User: The target sequence is: MITLTDIKQHLRLDLNPDSETDPELQRMLDAAMDHVSQYLNRPVPWTDESSSEDVFPASVQAAVLLIVGDLYENREGATNGSVITANPTVERLLHMYRVGLGV
The starting minibinder is: SYIVEVVNIIKKAQKALEKIRKESGDPEKYRRAYDSVMDAIIEALKKDISVKELEKRIKKILN

Predicted structure:
Amino acid sequence: MITLTDIKQHLRLDLNPDSETDPELQRMLDAAMDHVSQYLNRPVPWTDESSSEDVFPASVQAAVLLIVGDLYENREGATNGSVITANPTVERLLHMYRVGLGV
Amino acid sequence: SYIVEVVNIIKKAQKALEKIRKESGDPEKYRRAYDSVMDAIIEALKKDISVKELEKRIKKILN
């Protein structure tokens, strides 16, 4: 699970609650999670069918954090943050977990 | 920027991991190296680990 504290540590921000920025960081996290979920064609995190455990692999978590970082760095540029999401290196972190390929 | 530098390190690590996958003939060696590299990456992203330190850790894992 990626928490707001994880985001703040990643971005080198003050860990104290901030009623102005915390909702913005949450929206960035939600956007990154949604993008990754759409790319994988599955909920993120997902439930492993065989173990019934929630699965959130380190490579997928890394991709989410990188996307959040890109959104944050470009927040005043009003971009969709798509530069990192289109990056082949970031896509390779996700590719092995995509479902529905070849069907 | 920090994000760009981390992505470049990941790109280099992915290339090195692919070489291990192709050359070792040992799926367990690849899996262990992959898992260790990914763990190092997520730790660096969550804990303010410098780019230099991350690169050093990945080199140690892959050598």
């Amino acid at each position: 699970m990626i928490t707001l504290t994880d985001i703040k540590q990643h971005l080198r921000l003050d860990l104290n609650p901030d009623s102005e920025t915390d909702p913005e960081l949450q929206r960035m996290l939600d956007a990154a999670m949604d993008h990754v979920s759409q790319y994988l064609n599955r909920p993120v995190p997902w439930t492993d069918e065989s173990s019934s455990e929630d699965v959130f692999p380190a490579s997928v978590q890394a991709a989410v954090l990188l996307i959040v970082g890109d959104l944050y760095e470009n927040r005043e540029g009003a971009t969709n943050g798509s530069v990192i999401t289109a990056n082949p290196t970031v896509e390779r972190l996700l590719h092995m977990y995509r479902v529905g390929l070849g069907v | 920027s920090y994000i760009v530098e981390v992505v470049n390190i990941i790109k280099k690590a992915q290339k090195a991991l692919e070489k291990i996958r192709k050359e070792s003939g040992d799926p367990e060696k690849y899996r262990r190296a992959y898992d260790s590299v990914m763990d190092a990456i997520i730790e660096a992203l969550k804990k303010d680990i410098s780019v230099k330190e991350l690169e050093k850790r990945i080199k140690k894992i892959l050598n």
Where do they meet?

Advisor: The target is a phage gp6-like head-tail connector protein, and the site is mostly helical. The binder's first helix lies against target L66, T89 and R92, while its second runs from target M96 past A62 and L65 to D6 and H10. All structures here are computed, so every effect on binding is a prediction rather than a measurement.

User: What happens with Y34→L, I42→S, L45→E and K46→H in the binder?

Advisor: In the parent, meaning the best design so far, Y34 touches target M96, and I42 and L45 cover a patch around target A62 and L65. K46 forms a salt bridge with target D6. The modelled interface deteriorates. The binder docks differently, with E45 hydrogen-bonding to target A58 and S59. Losing two nonpolar side chains may release the original patch, though no substitution is isolated.

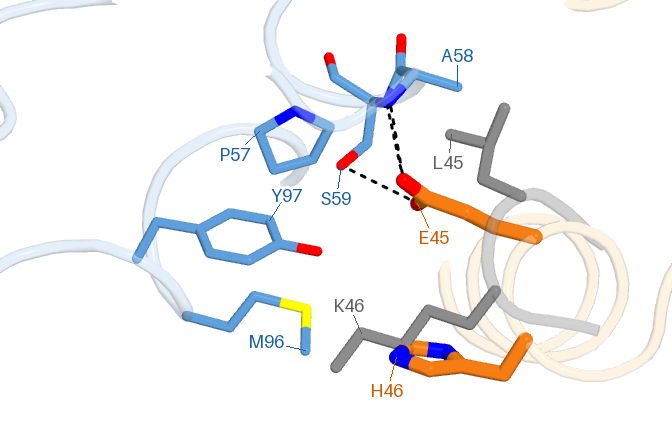
L45→E and K46→H, with old side chains gray, new ones orange, and target residues including A58, S59 and Y97 blue. These views use one predicted model apiece and draw its polar contacts as dashes; some don't hold up in repeat predictions, and the text doesn't count them.

User: What about I3→Y?

Advisor: I3 rests against target L66, G69 and E73. This step is predicted to weaken binding. The binder adopts another orientation, where Y3 hydrogen-bonds to target D6 and Q61. The ring may be too bulky for isoleucine's place.

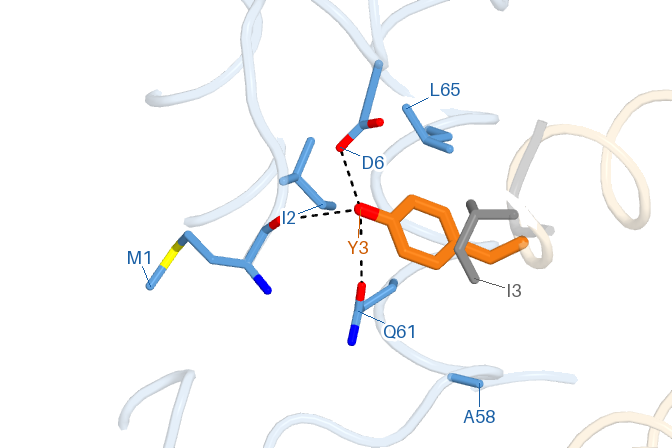
I3→Y with target M1, D6, Q61 and L65.

User: And V7→S?

Advisor: V7 contacts target L66 and T89. Serine is expected to reduce affinity sharply, and no reliable bound arrangement emerges. It is probably too small to fill the space between those residues.

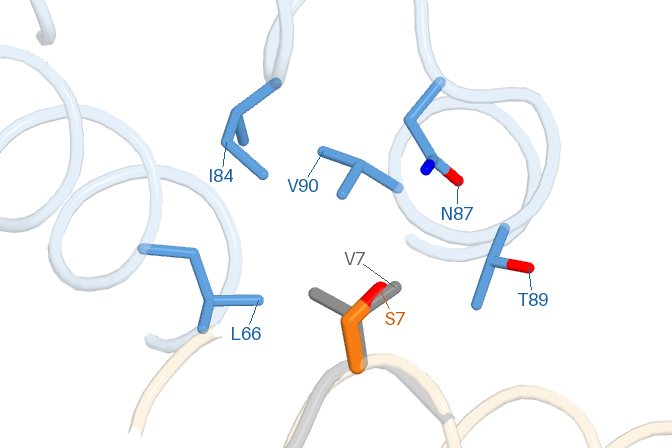
V7→S with target L66, N87 and T89.

User: How do K11→T and Y34→V fare together?

Advisor: K11 leans on target T89, and Y34 on target M96. Predicted binding is about the same, so the parent stays. The binder sits differently, with V34 against target P88 and T11 grazing target H10 and L66. These contacts do not explain the even result.

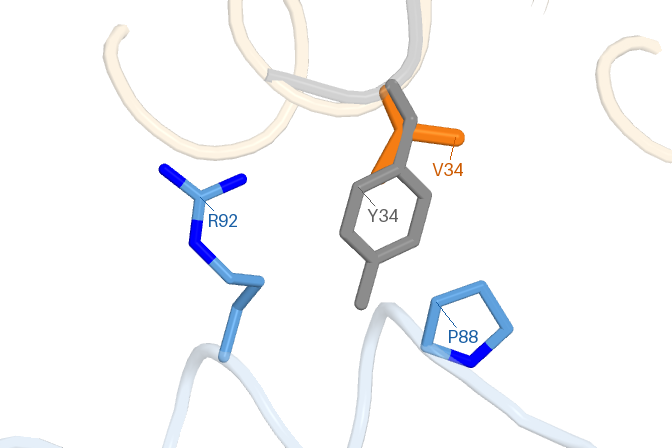
Y34→V with target P88 and R92.

User: What comes of I3→T, I10→V, K11→R and I41→Y?

Advisor: I3 meets target L66, G69 and E73, I10 and K11 share target T89, and I41 only brushes target A62. The modelled interface deteriorates severely, leaving the binder's placement uncertain. Trimming two isoleucines may cost nonpolar packing, although the other substitutions could contribute.

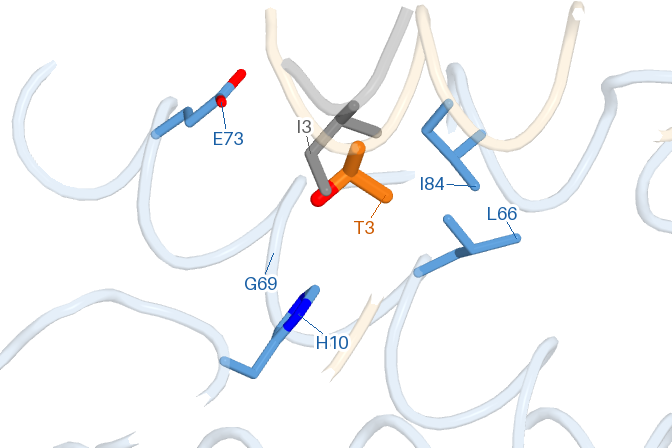
I3→T with target L66, G69 and E73.

User: What do V7→Q and K15→D do?

Advisor: V7 sits against target L66 and T89, while K15 has no lasting target contact. The pair is predicted to strengthen binding and gives the new parent. Q7 still touches target L66 and hydrogen-bonds to target D70 and N87, while D15 forms a salt bridge with target R92. Glutamine's reach and aspartate's complementary charge could both help.

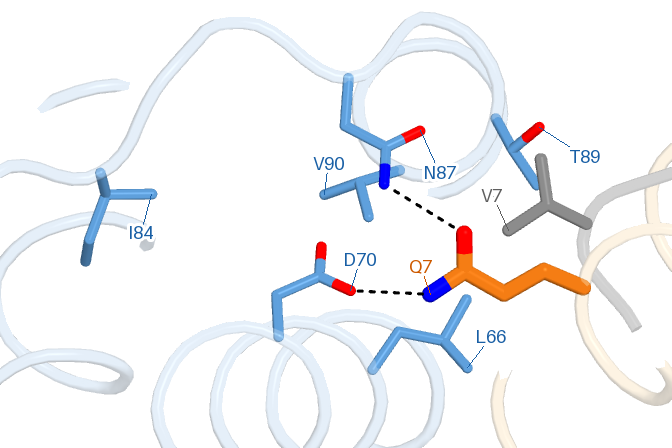
V7→Q with target L66, D70 and N87.

User: And K11→M with K47→Y?

Advisor: K11 now skims target T89 and R92, and the backbone of K47 hydrogen-bonds to target R12. This step is expected to reduce affinity. M11 remains peripheral, and Y47 makes no stable contact. The lost hydrogen bond may matter, as may removing two positive charges near an acidic target.

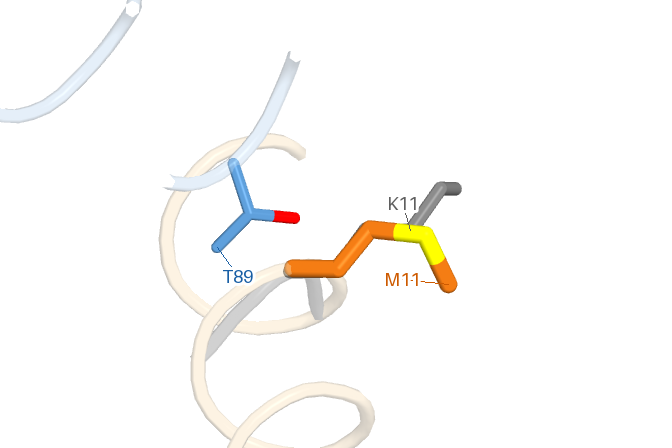
K11→M with target T89.

User: What does D48→H do?

Advisor: D48, in a binder loop, forms a salt bridge with target R12. Histidine is predicted to boost binding greatly and is carried forward. H48 lies against target R12 and hydrogen-bonds to the backbone of target H10. Elsewhere, binder S1 gains a hydrogen bond to target E73, while Q7 loses its bond to target D70. A ring that both packs and hydrogen-bonds seems to suit this edge better than charge alone.

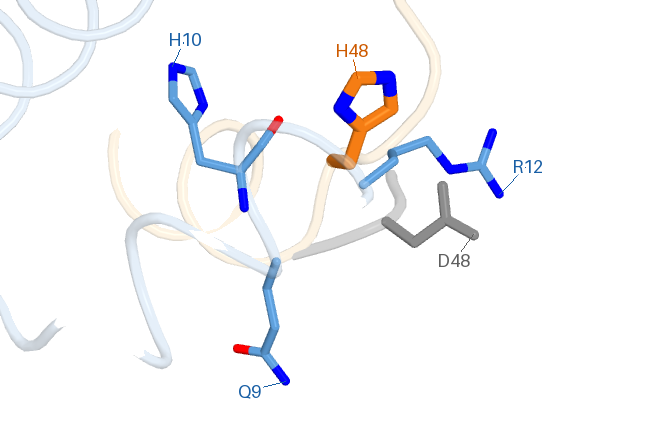
D48→H with target Q9, H10 and R12.

User: How about K46→S with H48→E?

Advisor: K46 pairs with target D6 and hydrogen-bonds to target Q61, while H48 engages target H10 and R12. The modelled interface deteriorates badly, with no dependable docking. Serine cannot replace lysine's charge and glutamate lacks histidine's ring, so either could be responsible.

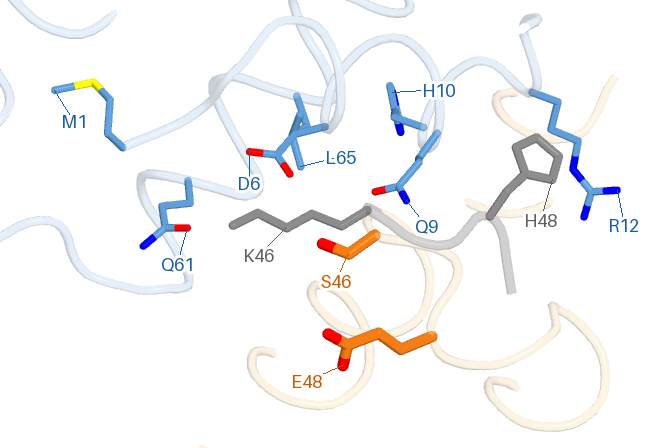
K46→S and H48→E with target D6, H10, R12 and Q61.

User: And K46→H by itself?

Advisor: This replaces the same lysine that reaches target D6 and Q61. It is predicted to diminish binding greatly, and the binder finds no convincing position. Histidine is shorter and mostly neutral, which suggests that lysine's reach and positive charge matter here.

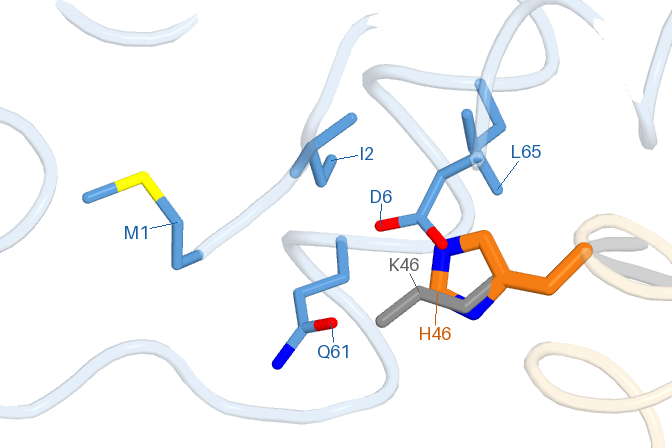
K46→H with target D6, Q61 and L65.

User: What follows from I3→F, I10→H, D39→E and L45→I?

Advisor: I3 touches target G69 and E73, I10 touches target L66 and T89, and D39 grazes target A58. L45 nestles among target H10, A62, L65 and L66. The combination is expected to reduce affinity substantially. The binder shifts, F3 meets target L66 and D70, and E39 has no steady partner. Binder H10 contacts target T89 and R92 but not L66, and I45 stops packing against target H10. Altered shapes on both helices probably spoil the fit.

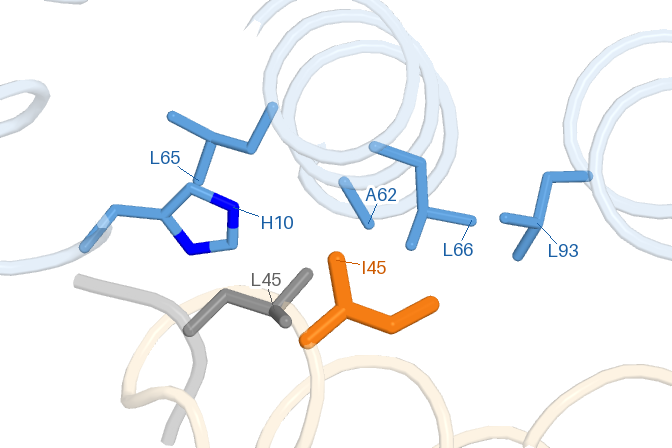
L45→I with target H10, A62, L65 and L66.

User: What about L45→A alone?

Advisor: L45 spans those four target residues, and its backbone hydrogen-bonds to target H10. Alanine is predicted to weaken binding severely. The binder relocates, putting A45 beside target R92 and L93. A methyl group apparently cannot fill leucine's space, which points to L45 as an anchor.

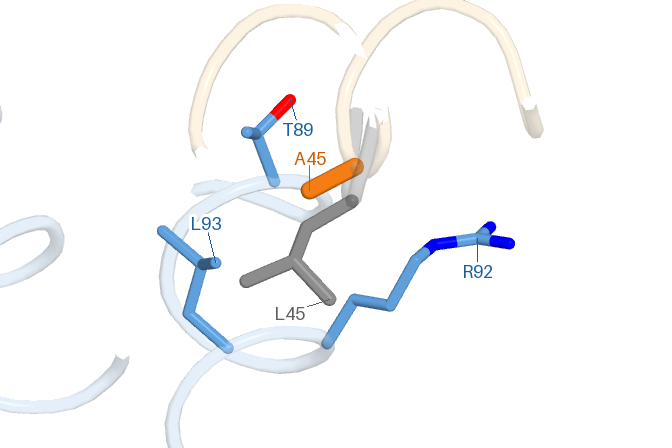
L45→A with target T89, R92 and L93.

User: How do Q7→L, D39→N, I42→L and K47→N fare?

Advisor: Q7 touches target L66 and hydrogen-bonds to target N87, while I42 contacts target A58, Q61, A62 and L65. D39 and K47 only brush target A58 and Q9, respectively. The modelled interface improves, and all four enter the parent. L7 fits against target L66, I84 and T89, L42 keeps only target A58 and Q61, and both asparagines stay marginal. Broader nonpolar packing at position 7 is a plausible cause, though this step does not isolate it.

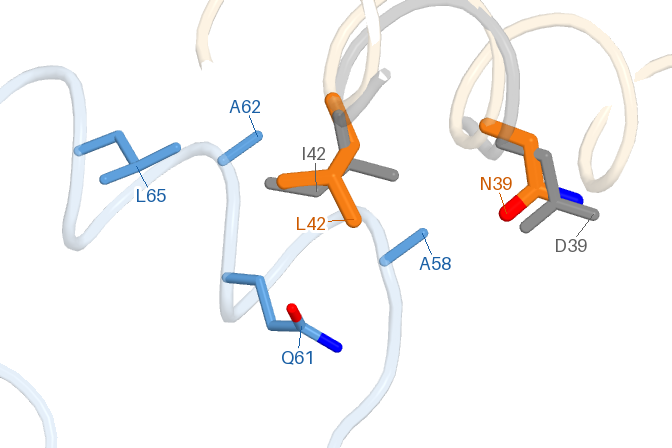
I42→L and D39→N with target A58, Q61, A62 and L65.

User: What happens with S1→H and M38→Q?

Advisor: S1 hydrogen-bonds to target E73, and M38 lies on target S59 and L93. Together the substitutions are predicted to diminish binding. H1 has no persistent contact, and Q38 retains only target S59. Either loss could account for this result.

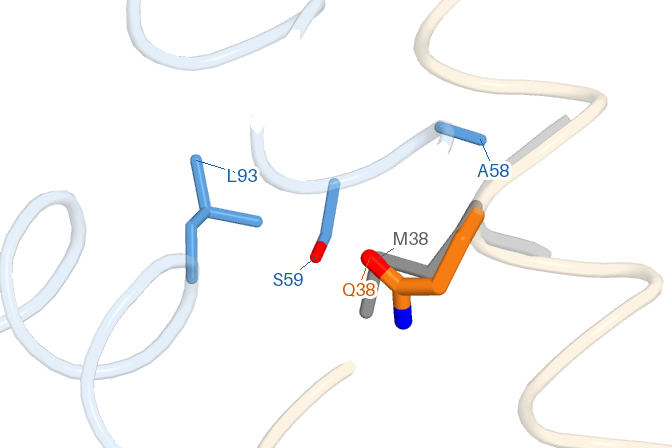
M38→Q with target A58, S59 and L93.

User: And L7→F, D15→Y, N39→Q and N47→T?

Advisor: L7 contacts target L66, I84 and T89, D15 pairs with target R92, and the asparagines hardly reach the target. Here the modelled interface deteriorates sharply. F7 trades target I84 for V90, Y15 loses the salt bridge, and Q39 and T47 add no firm contact. Binder S1 and I3 also lose contacts, so the larger ring at position 7 may displace the helix end, compounding the lost charge pair.

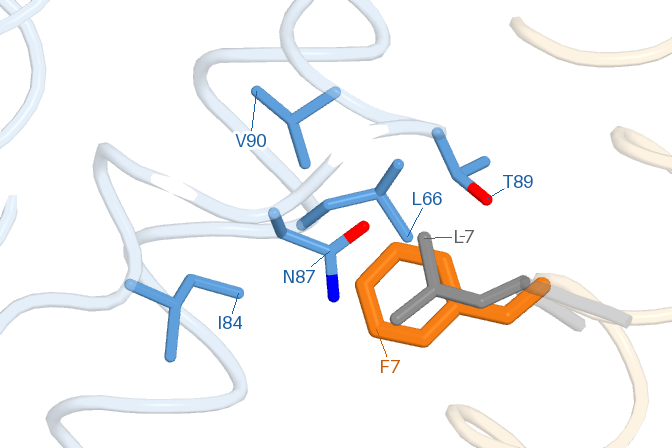
L7→F with target L66, I84, T89 and V90.

User: What does M38→Q do on its own?

Advisor: The parent still has M38 against target S59 and L93. Expected affinity is essentially unchanged, and methionine stays. Q38 touches only target S59, so the contact with target L93 seems dispensable. This implicates S1→H in the earlier pair, alone or in combination with Q38.

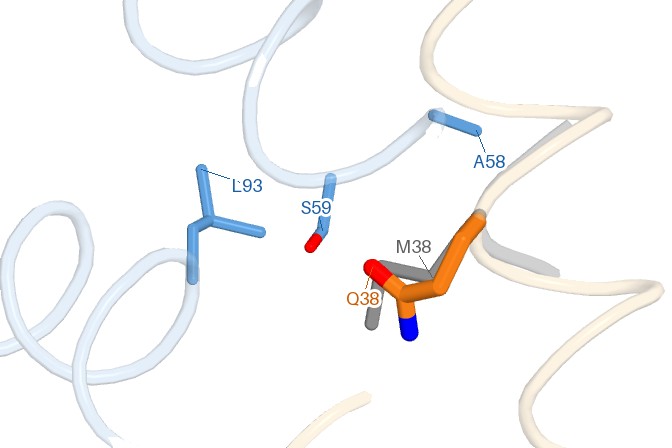
M38→Q with target S59, L93 and A58.

User: How about V6→A, K11→E, D15→P and L45→H?

Advisor: V6 skims target L66, and K11 skims target T89 and R92. D15 pairs with target R92, and L45 occupies the patch around target L65. This step is predicted to weaken binding greatly, and no trustworthy complex emerges. Proline may disrupt the first helix, and histidine may be too polar for leucine's site, but their effects cannot be separated.

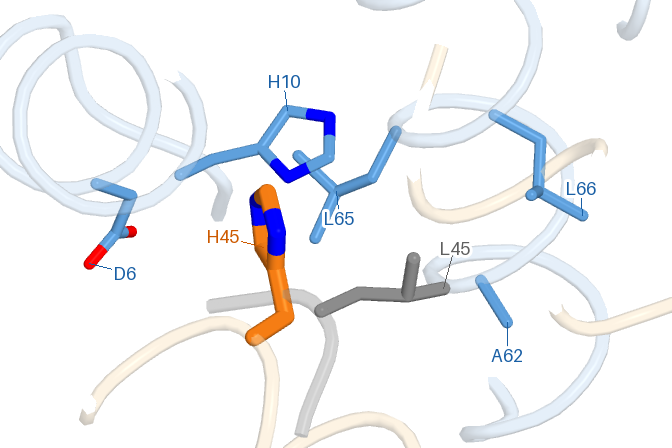
L45→H with target H10, A62, L65 and L66.

User: What comes of K12→R, Q14→I, K29→L and Y34→W?

Advisor: Neither lysine has a steady target contact. Q14 hydrogen-bonds to the backbone of target T89 and leans on target R92, while Y34 touches target M96. Predicted binding holds about level, so the parent is retained. I14 keeps only target R92, W34 reaches target S59 as well as M96, and binder R12 and L29 remain unengaged. Extra packing may offset the hydrogen bonds lost at binder positions 14 and 1.

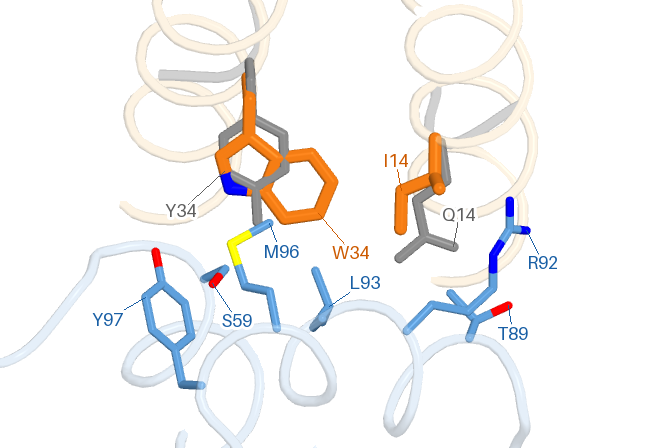
Y34→W and Q14→I with target S59, T89, R92 and M96.

User: Which design is best overall?

Advisor: It carries V7→L, K15→D, D39→N, I42→L, K47→N and D48→H, which together are expected to enhance affinity greatly over the start. Its sequence is: SYIVEVLNIIKKAQDALEKIRKESGDPEKYRRAYDSVMNAILEALKNHISVKELEKRIKKILN

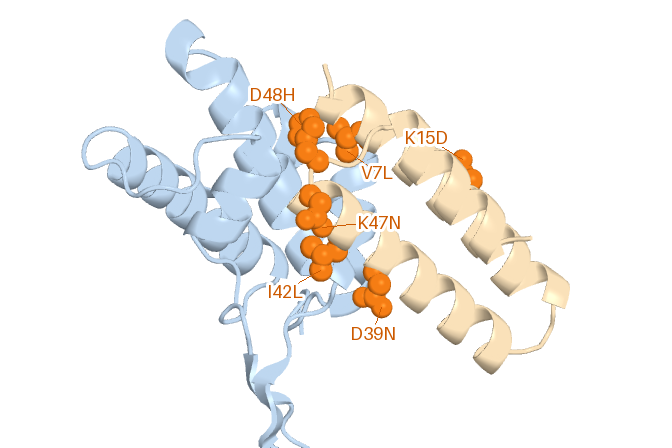
The whole complex, with the target pale blue, the binder pale orange and side chains that differ from the start as orange spheres.

User: What does this target want from a binder?

Advisor: The predictions favor aliphatic side chains at the center: binder I3, L7 and I10 around target L66, and L45 among target H10, A62, L65 and L66. At the rim, they favor a long positive side chain at 46 for target D6 and histidine at 48 for target H10 and R12. Serine at 1 for target E73 and an acid at 15 for target R92 also look useful, on less direct evidence. Binder positions 34 and 38 appear more tolerant.

The predictions argue against very small side chains at 7 or 45, tyrosine at 3 and histidine at 46. Phenylalanine at 3 or 7, polar residues at 45 and proline at 15 also look risky, although each appears only alongside other substitutions.